# Reading the interface between a minibinder and an Hpt domain protein

The target is a bacterial Hpt domain-containing protein, or possibly one domain of it.

Target sequence: MSENDFDVVLEELTDRAVGKLLKADTYDASAFDALEDHIWKKAEGLQSETAISKQLLLAIRSATGAIRSRAEYLPAVRQQLHRANDFDVLLDRLIAGERRADRTPGIPRII

Starting minibinder, 94 residues: SNEHELKIENIDGLGRYILEVHYELEDLKVKHIKLEKYNAVTGELLLEDEENVEITTLSQVIAKLRSAGITGYVEEIAQLIYNAILEAIAEMMQ

The two are predicted to dock like this:
Amino acid sequence: MSENDFDVVLEELTDRAVGKLLKADTYDASAFDALEDHIWKKAEGLQSETAISKQLLLAIRSATGAIRSRAEYLPAVRQQLHRANDFDVLLDRLIAGERRADRTPGIPRII
Amino acid sequence: SNEHELKIENIDGLGRYILEVHYELEDLKVKHIKLEKYNAVTGELLLEDEENVEITTLSQVIAKLRSAGITGYVEEIAQLIYNAILEAIAEMMQ
Repeated sequence: MSENDFDVVLEELTDRAVGKLLKADTYDASAFDALEDHIWKKAEGLQSETAISKQLLLAIRSATGAIRSRAEYLPAVRQQLHRANDFDVLLDRLIAGERRADRTPGIPRII
Repeated sequence: SNEHELKIENIDGLGRYILEVHYELEDLKVKHIKLEKYNAVTGELLLEDEENVEITTLSQVIAKLRSAGITGYVEEIAQLIYNAILEAIAEMMQ
């Protein structure tokens, strides 16, 4: 089964995280964590592929869009803006063919 | 030489960006600074800010970073830059 086939679990996780935020103005941290974890698991299978499904791209972009749009007027979501950055990084790393373990984010440091 | 450079990774704490800092020292002070922000994965230059400005304090480094559009970890990044400036000044005085 290709990681680019329609993913029912991804659909459910996206609705639970992004859908809840858009419909109920509620940031559910465990739902966003589960969504991110699922996408990182898919990254293992995507390393050898040159394509990323529209479903996966939309899931990631909707997460960033939902968090940023609601942060404009919901203080509780504004405190979660760093999670939109997490999903931006996730997309960049998927495009590069990286797995979660290939880089470890940290504090700023001189190189 | 009066020209110095440092590179700082993880300026957003998420591994997305590298900040390159070029500065020139004159009279034991920064007189010119250039900031370049890169996408850490692709190498694309995303932001560049260059200015003739005198910088002698940590607060001035913080203000410069913010005016250039650098967000997140600004105080930590400023401390790294300021420490490097102080070390370079100390070496010039030897």

The site combines a helical surface around target V89 with the target's tail, whose R109 and I111 pair with the binder's first strand. All structures here are computed, and each swap's effect is inferred from a model's assessment of the interface, not measured. Swapped positions always belong to the binder.

## The loops and the first two strands

Binder loop residue L14 rests against target V89. What does L to K at position 14 do?

Prediction: Binding is essentially unchanged, and the starting design stays. The binder shifts, leaving K14 grazing target P105 while binder R16 gains a salt bridge to target D86.

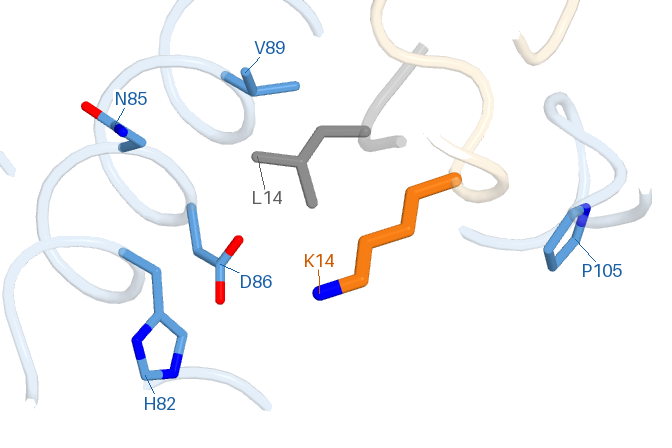
L to K at position 14, with the old side chain gray, the new one orange, and target H82, N85, D86, V89 and P105 blue. In every panel, a dashed line is a polar contact in that particular model; only those that persist from model to model count as bonds in the text.

In another binder loop, A40 makes no steady contact. Does A to Q at position 40 matter?

Prediction: There is no clear gain or loss, so alanine stays. Glutamine finds no lasting partner either, though in the shifted pose binder G13 forms a backbone hydrogen bond with target G106.

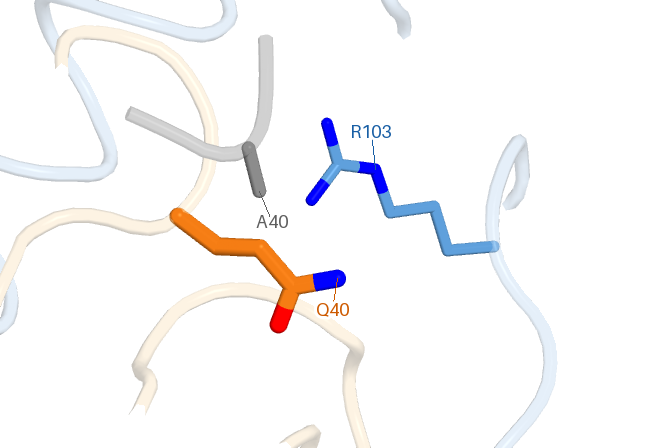
A to Q at position 40, near target R103.

On the binder's first strand, I8 packs against target P108. How does I to W at position 8 fare?

Prediction: Binding is reduced. This design cannot be placed confidently on the target; perhaps tryptophan is too bulky here.

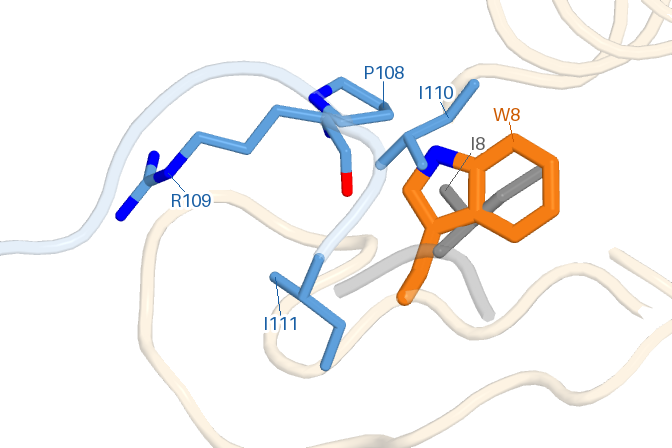
I to W at position 8, overlaid on the earlier pose beside target P108 through I111.

Binder loop residue R16 leans on target V89. What follows from R to F at position 16?

Prediction: Binding is improved, making this the best design so far. The pose shifts, F16 meets target T104 and I107, and binder E9 and I11 also reach that isoleucine. An aromatic ring may suit these partly nonpolar surroundings better than a charge.

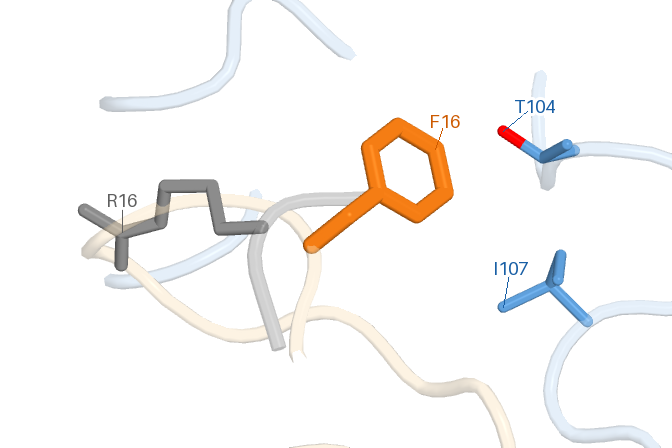
R to F at position 16, in the new pose with target T104 and I107.

With F16 carried forward, binder E9 touches target I107 and holds target R109 through a backbone hydrogen bond and a salt bridge. What about E to D at position 9?

Prediction: A loss. Both bonds survive, but the binder moves and its I11 and F16 leave target I107. The shorter acid may keep its salt bridge at the expense of nearby packing.

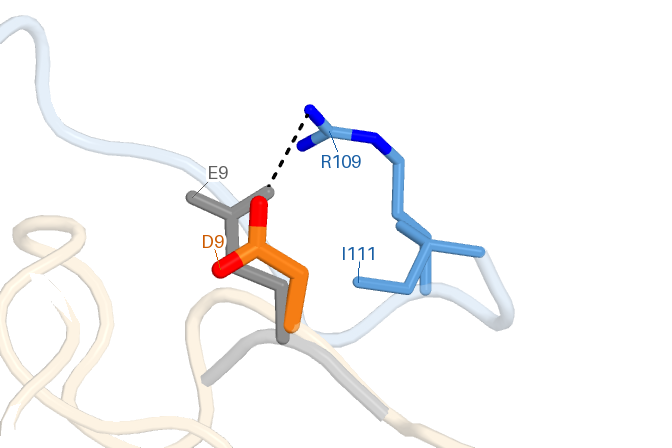
E to D at position 9, in the new pose with target R109 and I111.

From the binder's second strand, I18 contacts target I111. What happens with I to W at position 18?

Prediction: Binding is sharply reduced, and no reliable pose emerges. The double ring may crowd the end of the target's tail.

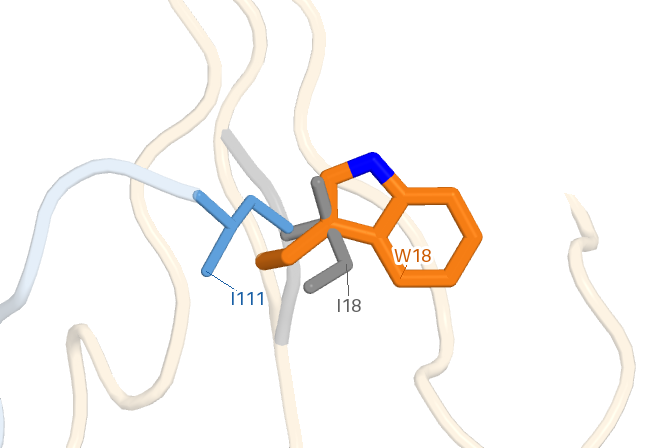
I to W at position 18, overlaid on the earlier pose beside target I111.

In the best design so far, binder I8 only brushes target P108, R109 and I110. Does I to L at position 8 make a difference?

Prediction: Binding is reduced, with the placement uncertain. Leucine matches isoleucine in size, so shape probably matters: isoleucine branches next to the backbone, which suits strands.

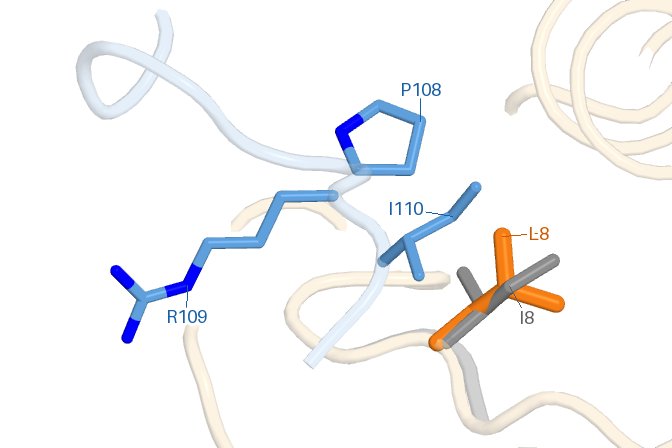
I to L at position 8, overlaid on the earlier pose beside target P108, R109 and I110.

Binder I18 still lies against target I111. How does I to Y at position 18 compare?

Prediction: A large loss, with no dependable pose. Together with tryptophan, this suggests there is little room for a big aromatic ring.

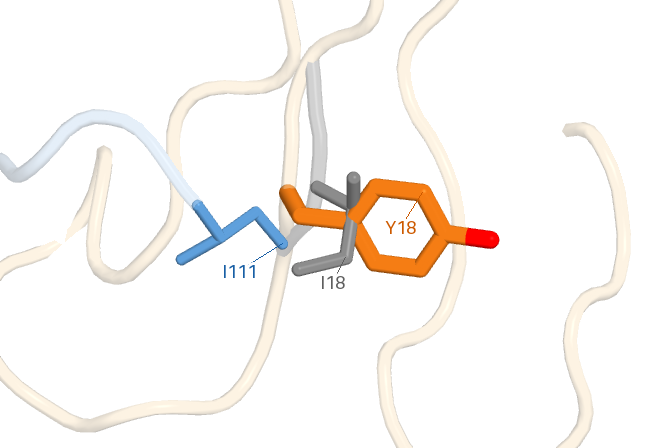
I to Y at position 18, overlaid on the earlier pose beside target I111.

## Around the target's helical surface

Binder loop residue Y73 hydrogen-bonds to target R93 and E98 and packs against target R93, R103 and P108. What does Y to W at position 73 bring?

Prediction: Binding is reduced, and the complex is uncertain. Tryptophan is larger and lacks the hydroxyl, so it probably cannot reproduce tyrosine's fit.

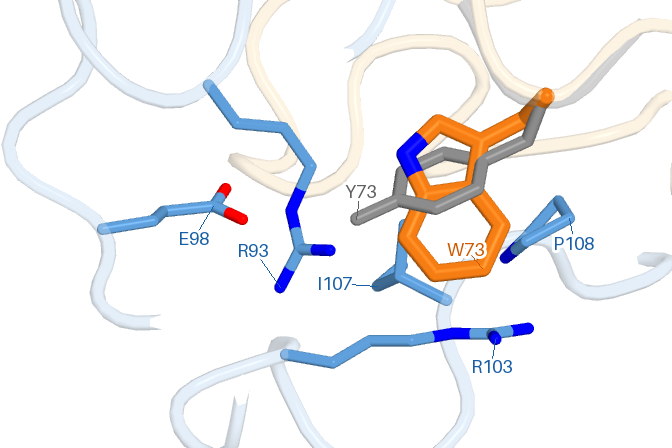
Y to W at position 73, overlaid on the earlier pose with target R93, E98, R103 and P108.

Binder L14 now has no steady partner. What comes of L to R at position 14?

Prediction: A gain, and R14 joins F16 in the best design so far. In a shifted pose, it forms salt bridges with target E36 and D86, while its backbone hydrogen-bonds to target R93. Arginine's broad charged tip may span these acids better than lysine's, although the lysine design lacks F16, which clouds the comparison.

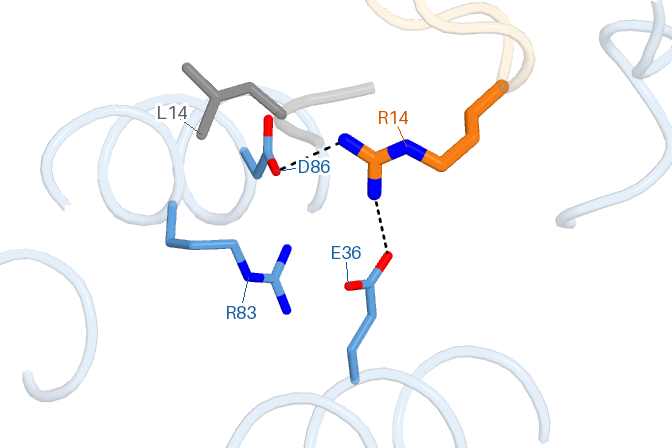
L to R at position 14, in the new pose with target E36, R83 and D86.

With binder R14 bridging those two target acids, what does R to D at position 14 do?

Prediction: Binding is greatly reduced. The backbone bond to target R93 remains, but both salt bridges vanish, and the acids probably repel aspartate.

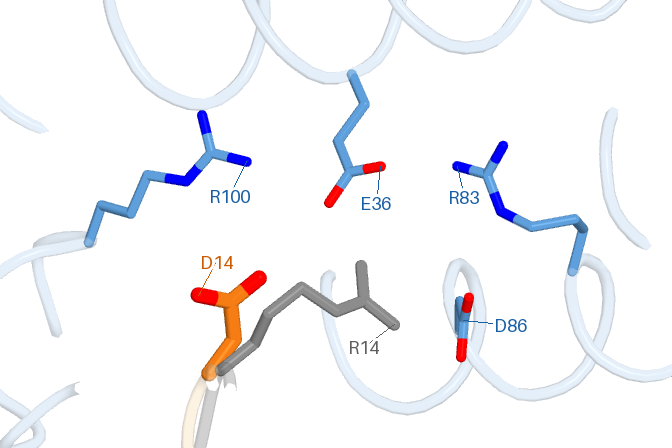
R to D at position 14, with target E36, R83, D86 and R100.

## The binder's first helix and first strand

Q60, in the binder's first helix, has no steady contact with the target. What is the effect of Q to T at position 60?

Prediction: Binding is greatly improved, and T60 is carried forward. Threonine makes no steady contact either, but the backbone of binder A40 gains a hydrogen bond to target R103, and binder E76 meets target P108. The effect seems indirect, and the contacts do not reveal how it arises.

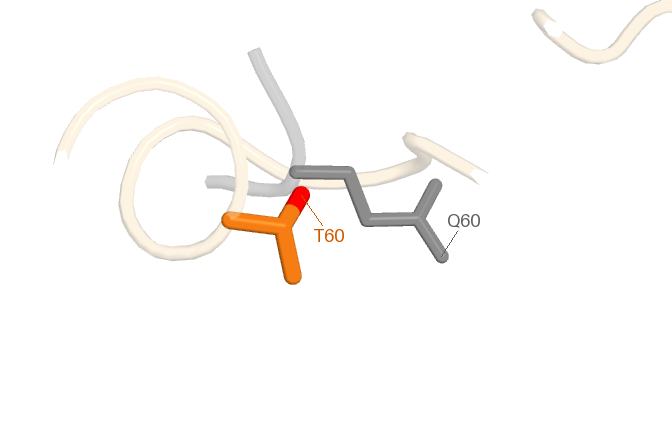
Q to T at position 60, with no target residue close enough to show.

Binder E9 now packs against target R109 and I111, keeping its backbone bond and salt bridge to the former. How about E to M at position 9?

Prediction: A loss. Methionine preserves the packing and strand pairing but not the salt bridge, and binder G13 and A40 lose their backbone bonds to the target. Alongside aspartate, this suggests that both charge and length count.

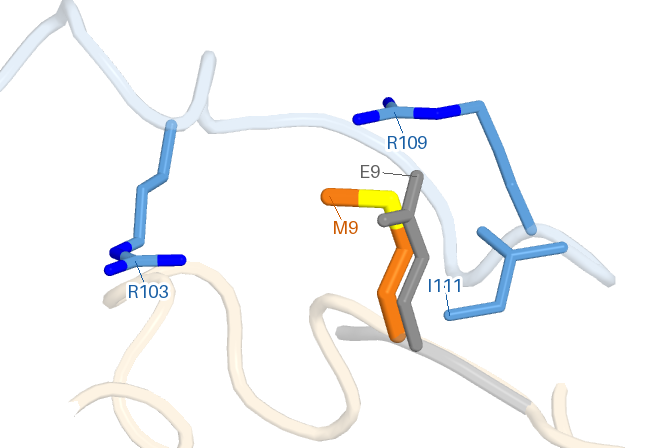
E to M at position 9, with target R103, R109 and I111.

Binder I8 is back against target P108. Where does I to E at position 8 lead?

Prediction: Binding is strongly reduced. Glutamate merely skims target R109 and I110, and binder R14, F16 and Y17 each lose a contact with the helical surface. A charged side chain seems a poor substitute for isoleucine's nonpolar, branched shape.

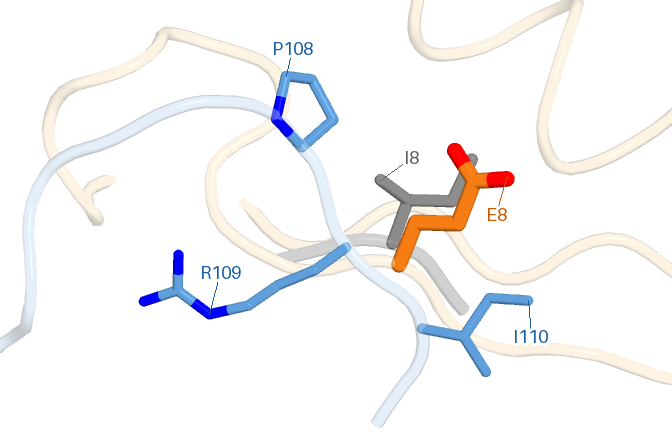
I to E at position 8, with target P108, R109 and I110.

## The binder's loops and second helix

Binder loop residue V41 sits against target D92 and R93. What happens with V to A at position 41?

Prediction: A large loss. Alanine touches only target R93, suggesting that valine's extra carbons fill useful space, even beside charged residues.

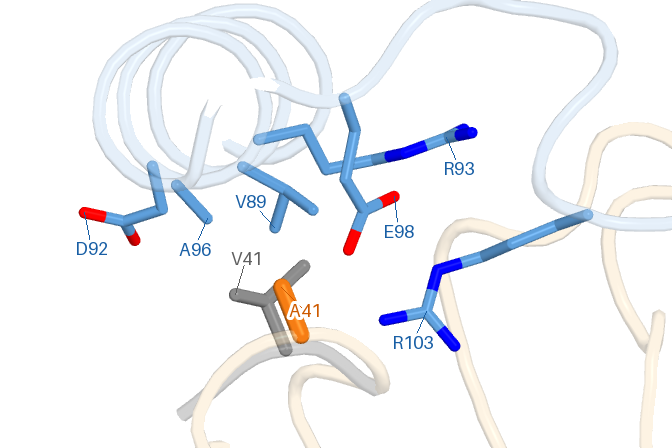
V to A at position 41, with target V89, D92, R93 and A96.

From the binder's second helix, L80 covers target P108, R109 and I110. How does L to M at position 80 fare?

Prediction: Binding is reduced. Methionine misses target R109, and binder E76 leaves target P108. Branched leucine may support the tail better than a slender, flexible chain.

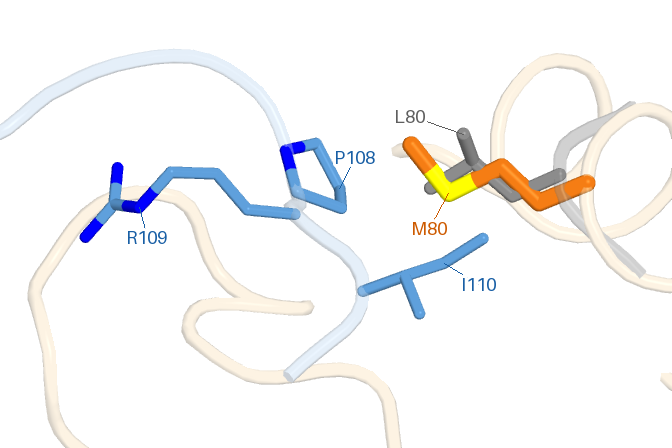
L to M at position 80, with target P108, R109 and I110.

The backbone of binder A40 hydrogen-bonds to target R103. What follows from A to D at position 40?

Prediction: Binding is greatly reduced. A salt bridge to target R103 replaces the backbone bond, and binder E76 loses target P108. The new charge pair may not repay the cost of stripping water from aspartate, a cost that is lower for neutral glutamine.

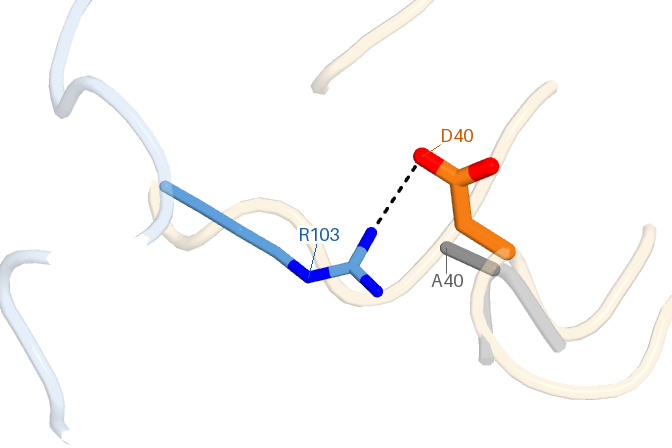
A to D at position 40, with target R103.

Binder F16 now nestles among target W40, D86, V89, L90 and R93. What does F to V at position 16 do?

Prediction: A loss. Valine reaches only target V89 and R93, and binder R14 loses its salt bridge to target E36. The ring likely fills this patch and steadies the loop.

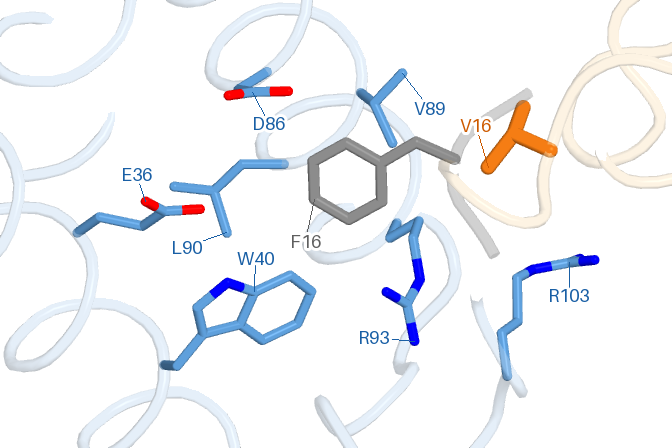
F to V at position 16, with target E36, W40, D86, V89, L90 and R93.

## The whole interface

The best design overall combines R to F at position 16, L to R at position 14 and Q to T at position 60. Its modelled interface is confident, and predicted binding is greatly improved over the start.

Final sequence: SNEHELKIENIDGRGFYILEVHYELEDLKVKHIKLEKYNAVTGELLLEDEENVEITTLSTVIAKLRSAGITGYVEEIAQLIYNAILEAIAEMMQ

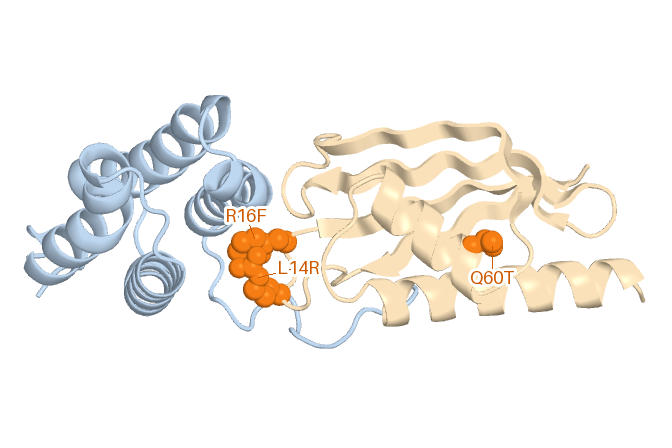
The final complex, with the target pale blue, the binder pale orange and the changed side chains as orange spheres.

Along the target's tail, the predictions favor backbone pairing through binder positions 7 and 9, with glutamate at 9 reaching target R109. Branched nonpolar side chains at binder positions 8, 18 and 80, and tyrosine at 73, outperform every alternative tried.

On the helical surface, they favor binder arginine at 14 for target E36 and D86, phenylalanine at 16 for the patch around target W40 and L90, and valine at 41 against target D92 and R93. Away from the interface, they prefer threonine at binder position 60.

In the binder, the predictions argue against larger rings at 8, 18 and 73, acids at 8, 14 and 40, and smaller side chains at 9, 16 and 41. Even mild swaps, such as leucine at 8 or methionine at 80, bring a predicted loss.